The target, an ATP-binding cassette domain-containing protein: MLHPHDLHGRGRGDCRRPARRCDRRPGGPDGLFRGGGMSTLDVRDIRASHGQLVAAQGISFRVEAGRMLFLAGANGAGKTTLLRTIAGDHRQDGGTIRLSGVNVTDMPAHMRARAGLSLVPEGRRLFPQMTVRENLQLGASTSREGPWSVEAIYDAFPNLEKLDRSPAGKLSGGEQQAVAIGRALMGDPVAIMLDEVSLGLSPAAVELAYQALRKVRDAGIALLVVEQDLTRALACADELIVMCEGREMLRSLPGETTLDALVSASLGHGKNEEVAA

The starting design, a 64-residue minibinder: MTEKFKKLLEEIKKDLPEDAEDYEIADKIYEYVVKYFEENPEPTDPEERLKEAKDLLAFLGRYL

Structure prediction before any mutation:
Amino acid sequence: MLHPHDLHGRGRGDCRRPARRCDRRPGGPDGLFRGGGMSTLDVRDIRASHGQLVAAQGISFRVEAGRMLFLAGANGAGKTTLLRTIAGDHRQDGGTIRLSGVNVTDMPAHMRARAGLSLVPEGRRLFPQMTVRENLQLGASTSREGPWSVEAIYDAFPNLEKLDRSPAGKLSGGEQQAVAIGRALMGDPVAIMLDEVSLGLSPAAVELAYQALRKVRDAGIALLVVEQDLTRALACADELIVMCEGREMLRSLPGETTLDALVSASLGHGKNEEVAA
Amino acid sequence: MTEKFKKLLEEIKKDLPEDAEDYEIADKIYEYVVKYFEENPEPTDPEERLKEAKDLLAFLGRYL
């Protein structure tokens, strides 16, 4: 039984911001320490392999309620395997995963989902013969009480209401992406992981998808977003991590990095911070 | 209905290695469910169809 006090007591000494106080950690007054804040998704030292390939080599990060963390990098960087490992769909070779302070590392995927961790996979995985309403209703598999109903989805995503009875296979890619996000919401999650949000979408459809994700974030849901588009990551993230070959190459806030640094990191060239900054 | 889904799961697992990861099983389940609904577009009752889909996904674990 974990008390909220246990969840709040972590990591208070690491404030690296240009601190207003000399006791604060080196980056800034509110660096890693957020007054009273609790990580919704906490991933530590995750290790995973896919066949001979090491897909994650000790990846660690936290996503707080109402925040959007981008996980960027080229194909083959380990991003999809990492998401599947966190979801419980892929064998984990090491590390821990906590959801709202509860250790879910040993839970099977469906129990992590019932605990509030949803995955929107690459390709969305809608059932194309079923209607929008039916696809959304499948997301309520837990039957838990919560704020997300089909009606609440339509309030947040009004364009879907007109498509209520349309088979999902007849929707545009952007509309299908919105339904996939809505289906994830129907499980009343605390965290949603999204794999390749922009894949196969026109620029206009990508913008609509990200408008939807911002609404989800503002509702207090933690978002982990896997993207290859570094310009999108820089524009939309609250925090970003660039992976290459299963390793974190760069971690930054968007205002503290550049597109050139992100591109370099994605190619396996770390940020040059090892030189005395 | 449960027995039908058990047979479906066994058929899906025959198409996979003994050591298939859960995501590989989930991918195959999705493929078979899509094909099932393609070949069985009725029932005409939407609530019955939704109930069947929910029962299938609950039986086979997390929905895809």
């Amino acid at each position: 039984m974990l008390h909220p006090h246990d969840l709040h007591g972590r990591g208070r000494g690491d404030c690296r911001r240009p601190a207003r106080r000399c006791d604060r950690r080196p980056g800034g007054p509110d660096g890693l320490f957020r007054g009273g804040g609790m990580s919704t998704l906490d991933v530590r030292d995750i290790r995973a392999s896919h066949g001979q390939l090491v897909a994650a080599q000790g990846i660690s990060f936290r996503v707080e309620a109402g925040r959007m963390l981008f996980l960027a990098g080229a194909n083959g960087a380990g991003k999809t395997t990492l998401l599947r490992t966190i979801a419980g769909d892929h064998r984990q070779d090491g590390g821990t995963i906590r959801l709202s302070g509860v250790n879910v590392t040993d839970m099977p995927a469906h129990m992590r989902a019932r605990a509030g961790l949803s995955l929107v996979p690459e390709g969305r995985r809608l059932f194309p013969q079923m209607t929008v309403r039916e696809n959304l209703q499948l997301g309520a598999s837990t039957s838990r009480e919560g704020p997300w109903s089909v009606e609440a989805i339509y309030d947040a995503f009004p364009n879907l209401e007109k498509l209520d009875r349309s088979p999902a296979g007849k929707l545009s890619g952007g509309e299908q992406q919105a339904v996939a996000i809505g289906r994830a919401l129907m499980g009343d999650p605390v965290a949603i992981m999204l794999d390749e949000v922009s894949l196969g979408l026109s620029p206009a459809a990508v913008e609509l998808a990200y408008q939807a994700l911002r609404k989800v974030r503002d509702a207090g849901i933690a978002l982990l977003v896997v993207e290859q588009d570094l310009t999108r990551a820089l524009a939309c993230a609250d925090e970003l991590i660039v992976m290459c070959e299963g390793r974190e190459m760069l971690r930054s806030l968007p205002g503290e990095t550049t597109l050139d640094a992100l591109v370099s990191a994605s190619l396996g060239h770390g940020k040059n911070e090892e030189v005395a900054a | 209905m449960t027995e039908k889904f058990k047979k479906l799961l066994e058929e899906i697992k025959k198409d996979l290695p003994e050591d298939a990861e859960d995501y590989e099983i989930a991918d195959k389940i999705y493929e078979y469910v899509v094909k099932y609904f393609e070949e069985n577009p009725e029932p005409t009752d939407p609530e019955e169809r939704l109930k069947e889909a929910k029962d299938l996904l609950a039986f086979l674990g997390r929905y895809l």

The site has three parts. Binder Glu21, Asp22 and Tyr23, around the start of helix 2, meet a patch formed by target His50, Arg84, Asp89, His90 and Arg91. Further along that helix, Asp27 forms a salt bridge with target Arg125, while Tyr30, Val33 and Val34 cover the target loop from Arg125 to Pro128. From helix 3, Arg49 pairs with target Glu134, and Leu50, Ala53 and Leu57 lie against a surface that includes target Phe127, Met130 and Leu138.

All structures and effects on binding here are computed predictions, not measurements. Substitutions are always in the binder, and target residues are marked as such.

## Variant 1

Will Y23L and L50A let the binder engage the target more strongly?

No, it is predicted to engage less strongly than the starting design. Tyr23 hydrogen-bonds to target His50 and rests against target Arg84, Asp89 and His90, while Leu50 meets target Glu134, Gln137 and Leu138. Smaller side chains probably leave these patches underfilled, but the variant cannot be placed reliably, so its contacts are unknown.

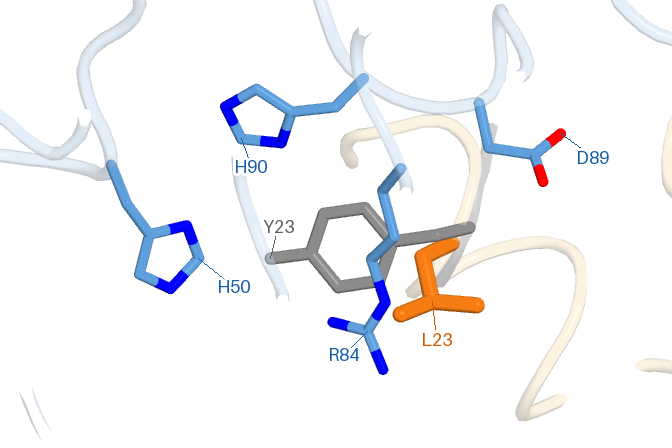
Y23L near target His50, Arg84, Asp89 and His90, with the variant laid onto the earlier pose (old side chain gray, new one orange, target residues blue). Each close-up shows one of several predicted models, with close polar atoms joined by dashes; the text goes by what most predictions agree on, which may be fewer bonds.

## Variant 2

Does the variant with A58R and Y63K bind less or more avidly than the starting design?

More avidly, by prediction, and both substitutions are carried forward. Ala58 in helix 3 has no lasting contact, whereas Arg58 grazes target Leu7 and His8. Position 63, in the tail, stays free with either side chain. The binder shifts, bringing Leu57 against target Leu7, though these small changes do not clearly explain the gain.

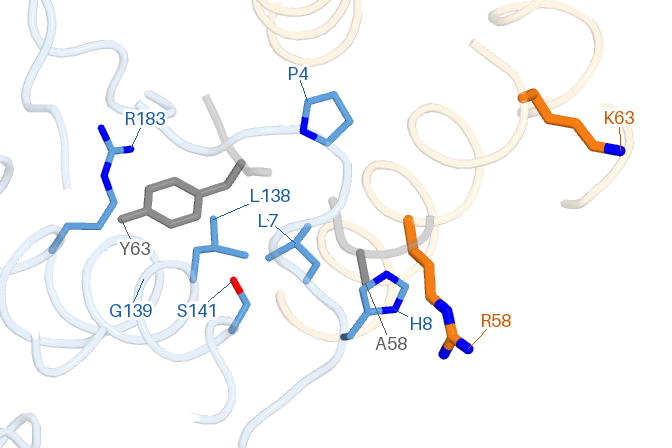
A58R and Y63K, with target residues including Pro4, Leu7, His8 and Leu138.

## Variant 3

Compare the variant carrying V33L, V34N and G61K with the best design so far: which binds more tightly?

The best design so far does, by a wide predicted margin. Leu33 still meets target Phe127. Val34 touches target Phe127 and Pro128 and makes a backbone hydrogen bond to target Gln129, but Asn34 keeps only the proline contact. Lys61 loses glycine's faint contacts, and Leu57 leaves target Leu7. A polar amide may suit this hydrophobic loop poorly, although V34N is not tested alone.

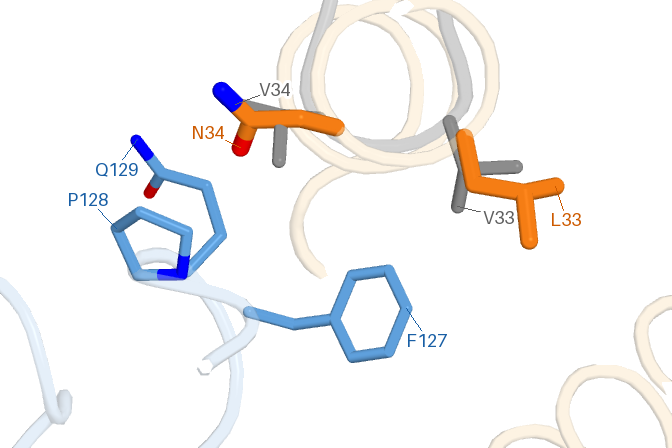
V34N and V33L beside target Phe127, Pro128 and Gln129.

## Variant 4

Do E21Q, V34N and A53L make the binder–target association less stable?

Yes, the modelled association becomes far less stable. Gln21 firms up glutamate's light contacts with target His90 and Arg91, and Leu53 adds target Phe127 and Leu138 to alanine's contact with target Met130. Yet the pose shifts, Asn34 again holds only target Pro128, and Leu57 loses target Leu7 and Phe127. V34N is again a suspect, but the bulkier Leu53 could also displace its neighbors.

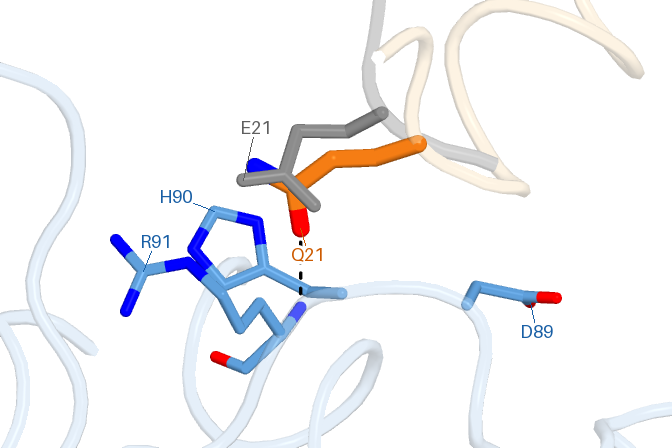
E21Q beside target Asp89, His90 and Arg91.

## Variant 5

Will E21N, I29V and R49F strengthen the binder's hold on the target?

No, a far weaker hold is predicted. Beforehand, Glu21 skims the target loop around His90, Ile29 rests on target Pro4, and Arg49 lightly touches target Met130 and Glu134. The variant has no trustworthy pose. Removing a positive charge beside a glutamate is one plausible cost, and shortening the other two side chains is another.

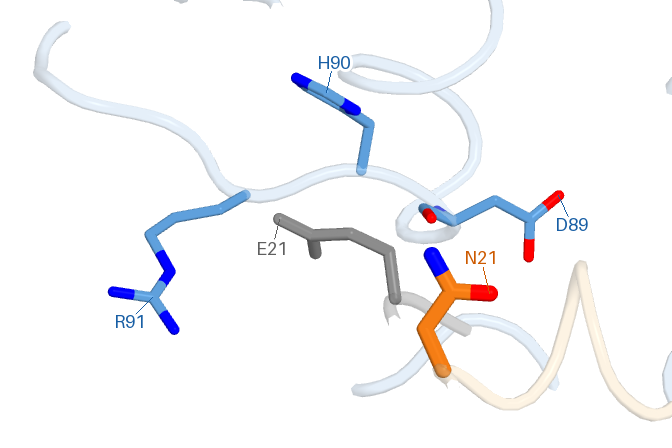
E21N near target Asp89, His90 and Arg91, with the variant laid onto the earlier pose.

## Variant 6

With Y23W and E38A, is binding less or more avid than in the best design so far?

It is computed to be more avid, and both substitutions are kept. Trp23 preserves tyrosine's packing against target Arg84, Asp89 and His90, and the backbone hydrogen bond with target Asp89. It now lies against target His50 and hydrogen-bonds to target His90 instead. The larger indole probably fills this patch better while still offering a donor. Ala38 retains little of glutamate's contact with target Gln129, and its share of the result is unknown.

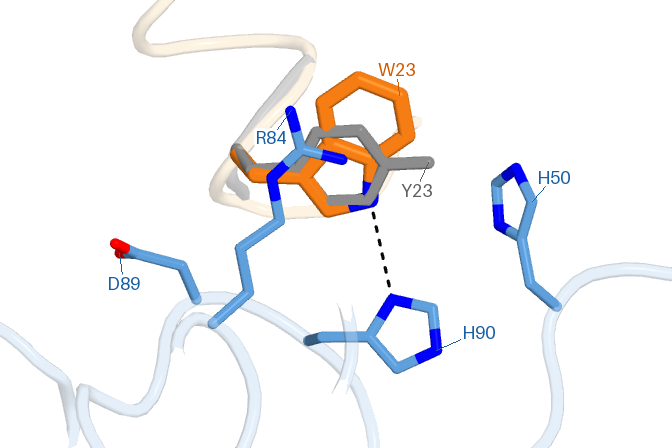
Y23W among target His50, Arg84, Asp89 and His90.

## Variant 7

Which binds more tightly, the variant with V33A, L57I and R58Y or the best design so far?

The best design so far is predicted to bind much more tightly. Positions 33 and 57 touch target Phe127 before and after, and neither Arg58 nor Tyr58 has a steady partner, so the contacts do not explain the drop. The smaller alanine and the β-branched isoleucine may fit the ring less closely.

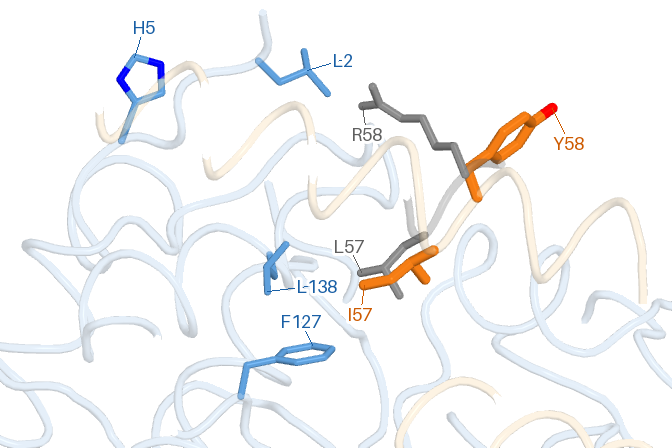
L57I and R58Y, with target Leu2, His5, Phe127 and Leu138.

## Variant 8

Do V33F and K63Q destabilize the association?

Yes, greatly, according to the prediction. Phe33 meets target Phe127 as valine does, but the binder moves. In the tail, Gln63 reaches target Ala113 where lysine has no partner, Gly61 forms a backbone hydrogen bond with target His110, and Leu64 meets target Arg183. Meanwhile Leu57 loses target Phe127, and Ala26 and Ile29 lose target Pro4. The large ring at 33 may push the helices out of their seat.

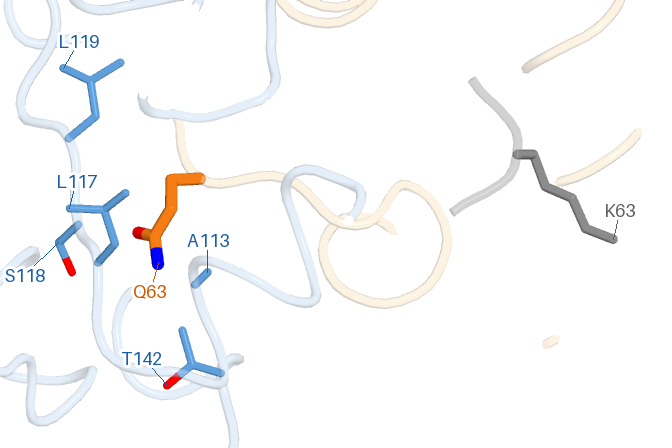
K63Q near target Ala113, Leu117 and Leu119, with the old binder laid onto the new pose.

## Variant 9

Will I29L and R62I let the binder engage more strongly?

No, engagement is expected to be far weaker. Leu29 lacks isoleucine's contact with target Pro4, and Ile62, like arginine, finds no steady partner. As the pose shifts, Glu21 loses its hydrogen bond to the backbone of target Arg91, and Phe37 trades target Gln129 for Met130. Leu57 and Leu64 gain hydrophobic contacts, so this mixed picture offers no single cause.

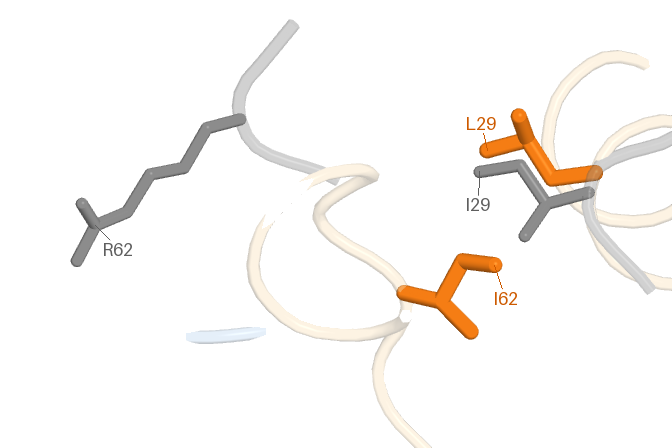
R62I and I29L, with the old binder laid onto the new pose and no target residue near enough to draw.

## Variant 10

Does the variant with L50Y and K54F bind less or more avidly than the best design so far?

Less avidly, as modelled. Tyr50 keeps leucine's partners, target Glu134, Gln137 and Leu138. Lys54 brushes the latter two, whereas Phe54 settles against target Leu7. Two aromatic rings may be too bulky for this face of helix 3, though the contacts do not show which is responsible.

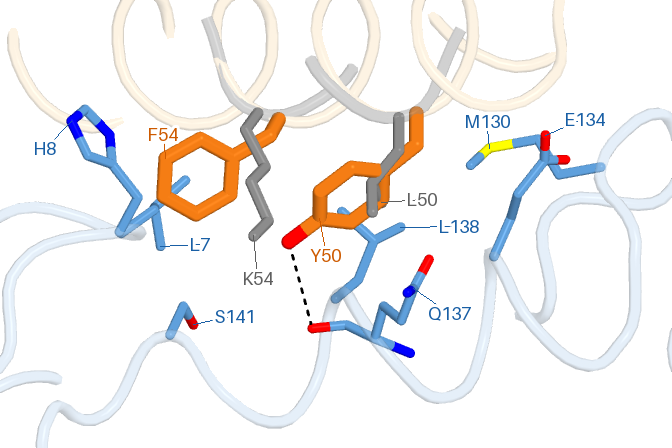
L50Y and K54F, with target residues including Leu7, Glu134, Gln137 and Leu138.

## Variant 11

Compare the variant carrying P46W and L64H with the best design so far: which holds the target more tightly?

The prediction strongly favors the best design so far. Pro46 only grazes target Glu134, and Leu64 has no lasting contact. No reliable pose emerges for the variant, so contacts cannot explain the loss. Proline may help set the start of helix 3.

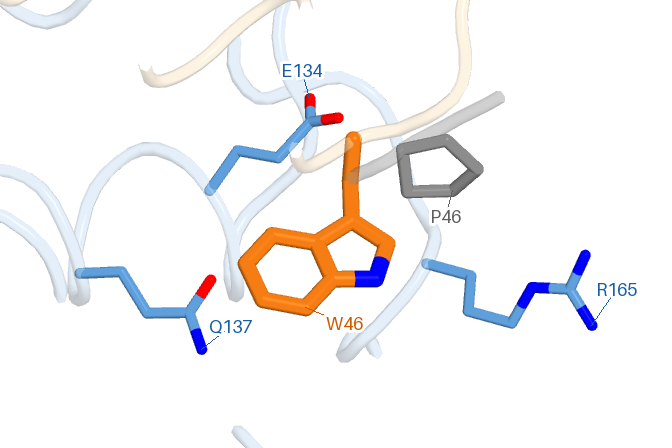
P46W, with target Glu134, Gln137 and Arg165.

## Variant 12

Do A38V and P46N make the complex less stable?

Yes, its computed stability falls sharply. Val38 skims target Gln129 just as alanine does, and Asn46 contacts target Glu134 more firmly than proline. Nothing here accounts for the drop, but a second setback on replacing Pro46 fits a structural role for that residue.

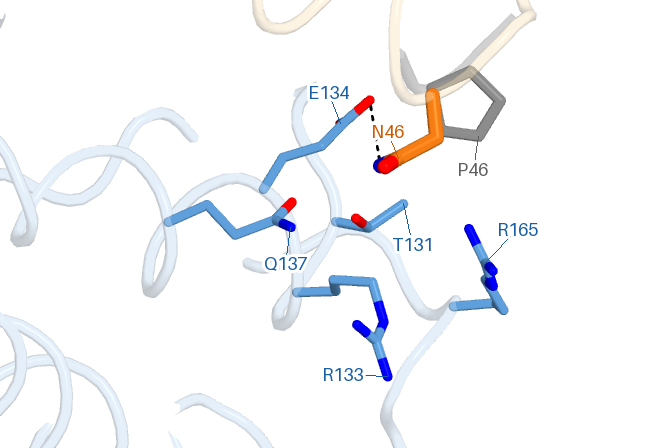
P46N, with target residues including Arg133, Glu134 and Gln137.

## Variant 13

Will L57F and G61K give stronger engagement?

No, predicted engagement is much weaker. Phe57 keeps leucine's contact with target Phe127, while Lys61 loses glycine's light touch on target Pro4, His5 and His8. The binder shifts, taking Ala26 and Ile29 off target Pro4. Together with variant 7, this suggests that leucine's shape suits position 57, though neither variant isolates it.

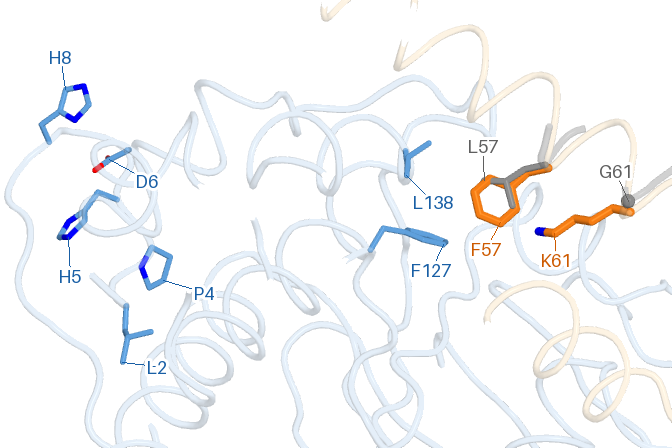
L57F and G61K, with target residues including Pro4, His5, His8 and Phe127.

## Variant 14

With A26Q, G61K and R62Y, does the binder hold the target less or more avidly than the best design so far?

More avidly, by prediction, and all three are kept. Gln26 and Lys61 give up their predecessors' contacts around target Pro4, as does the unchanged Ile29. Where Arg62 has no steady partner, Tyr62 lies against target Phe127. In the shifted pose, Leu57 and Leu64 reach target Leu138, and Lys63 meets target Ala109. The aromatic pairing may draw the tail onto the hydrophobic patch. G61K also occurs in two much poorer variants, a reminder that a combination's outcome need not reflect each member.

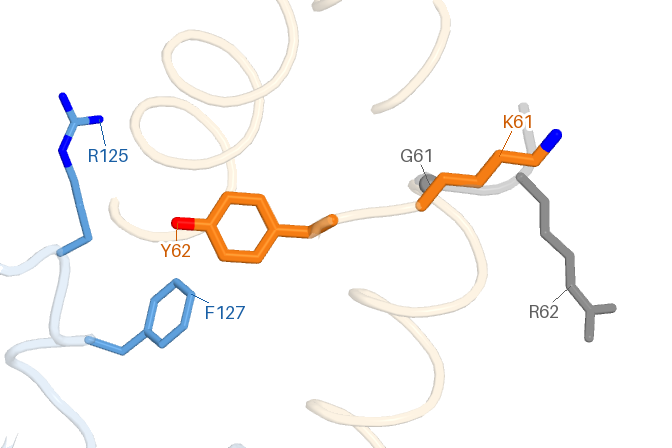
R62Y and G61K near target Arg125 and Phe127, with the old binder laid onto the new pose.

## What the target asks of a binder

Variant 14 is the best overall and is predicted to bind far better than the starting design. It carries Y23W, A26Q, E38A, A58R, G61K, R62Y and Y63K.

Its sequence: MTEKFKKLLEEIKKDLPEDAEDWEIQDKIYEYVVKYFAENPEPTDPEERLKEAKDLLRFLKYKL

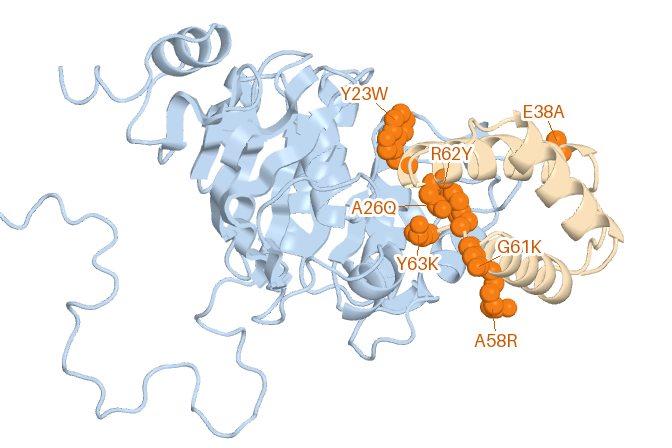
The whole final complex, with the target pale blue, the binder pale orange and side chains that differ from the start as orange spheres.

The predictions favor a hydrophobic collar around target Phe127, made of binder Tyr30, Val33, Val34, Phe37, Leu57 and Tyr62. Beside it, Ala53 covers target Met130, and leucines at 50, 57 and 64 cover target Leu138. At position 23 they favor a large aromatic side chain that can hydrogen-bond, with tryptophan lying against target His50 and His90. Salt bridges from Asp27 to target Arg125 and from Arg49 to target Glu134 flank the hydrophobic center, although Asp27, Tyr30 and Phe37 are never varied.

Because the substitutions come in groups, the warnings are tentative. The predictions argue against shrinking position 23, resizing Val33 or Leu50, putting a polar residue at 34, reshaping Ile29 or Leu57, and replacing Pro46 or Arg49. They favor keeping the fit of the helices around target Phe127 and adding aromatic contact at its margins, at positions 23 and 62.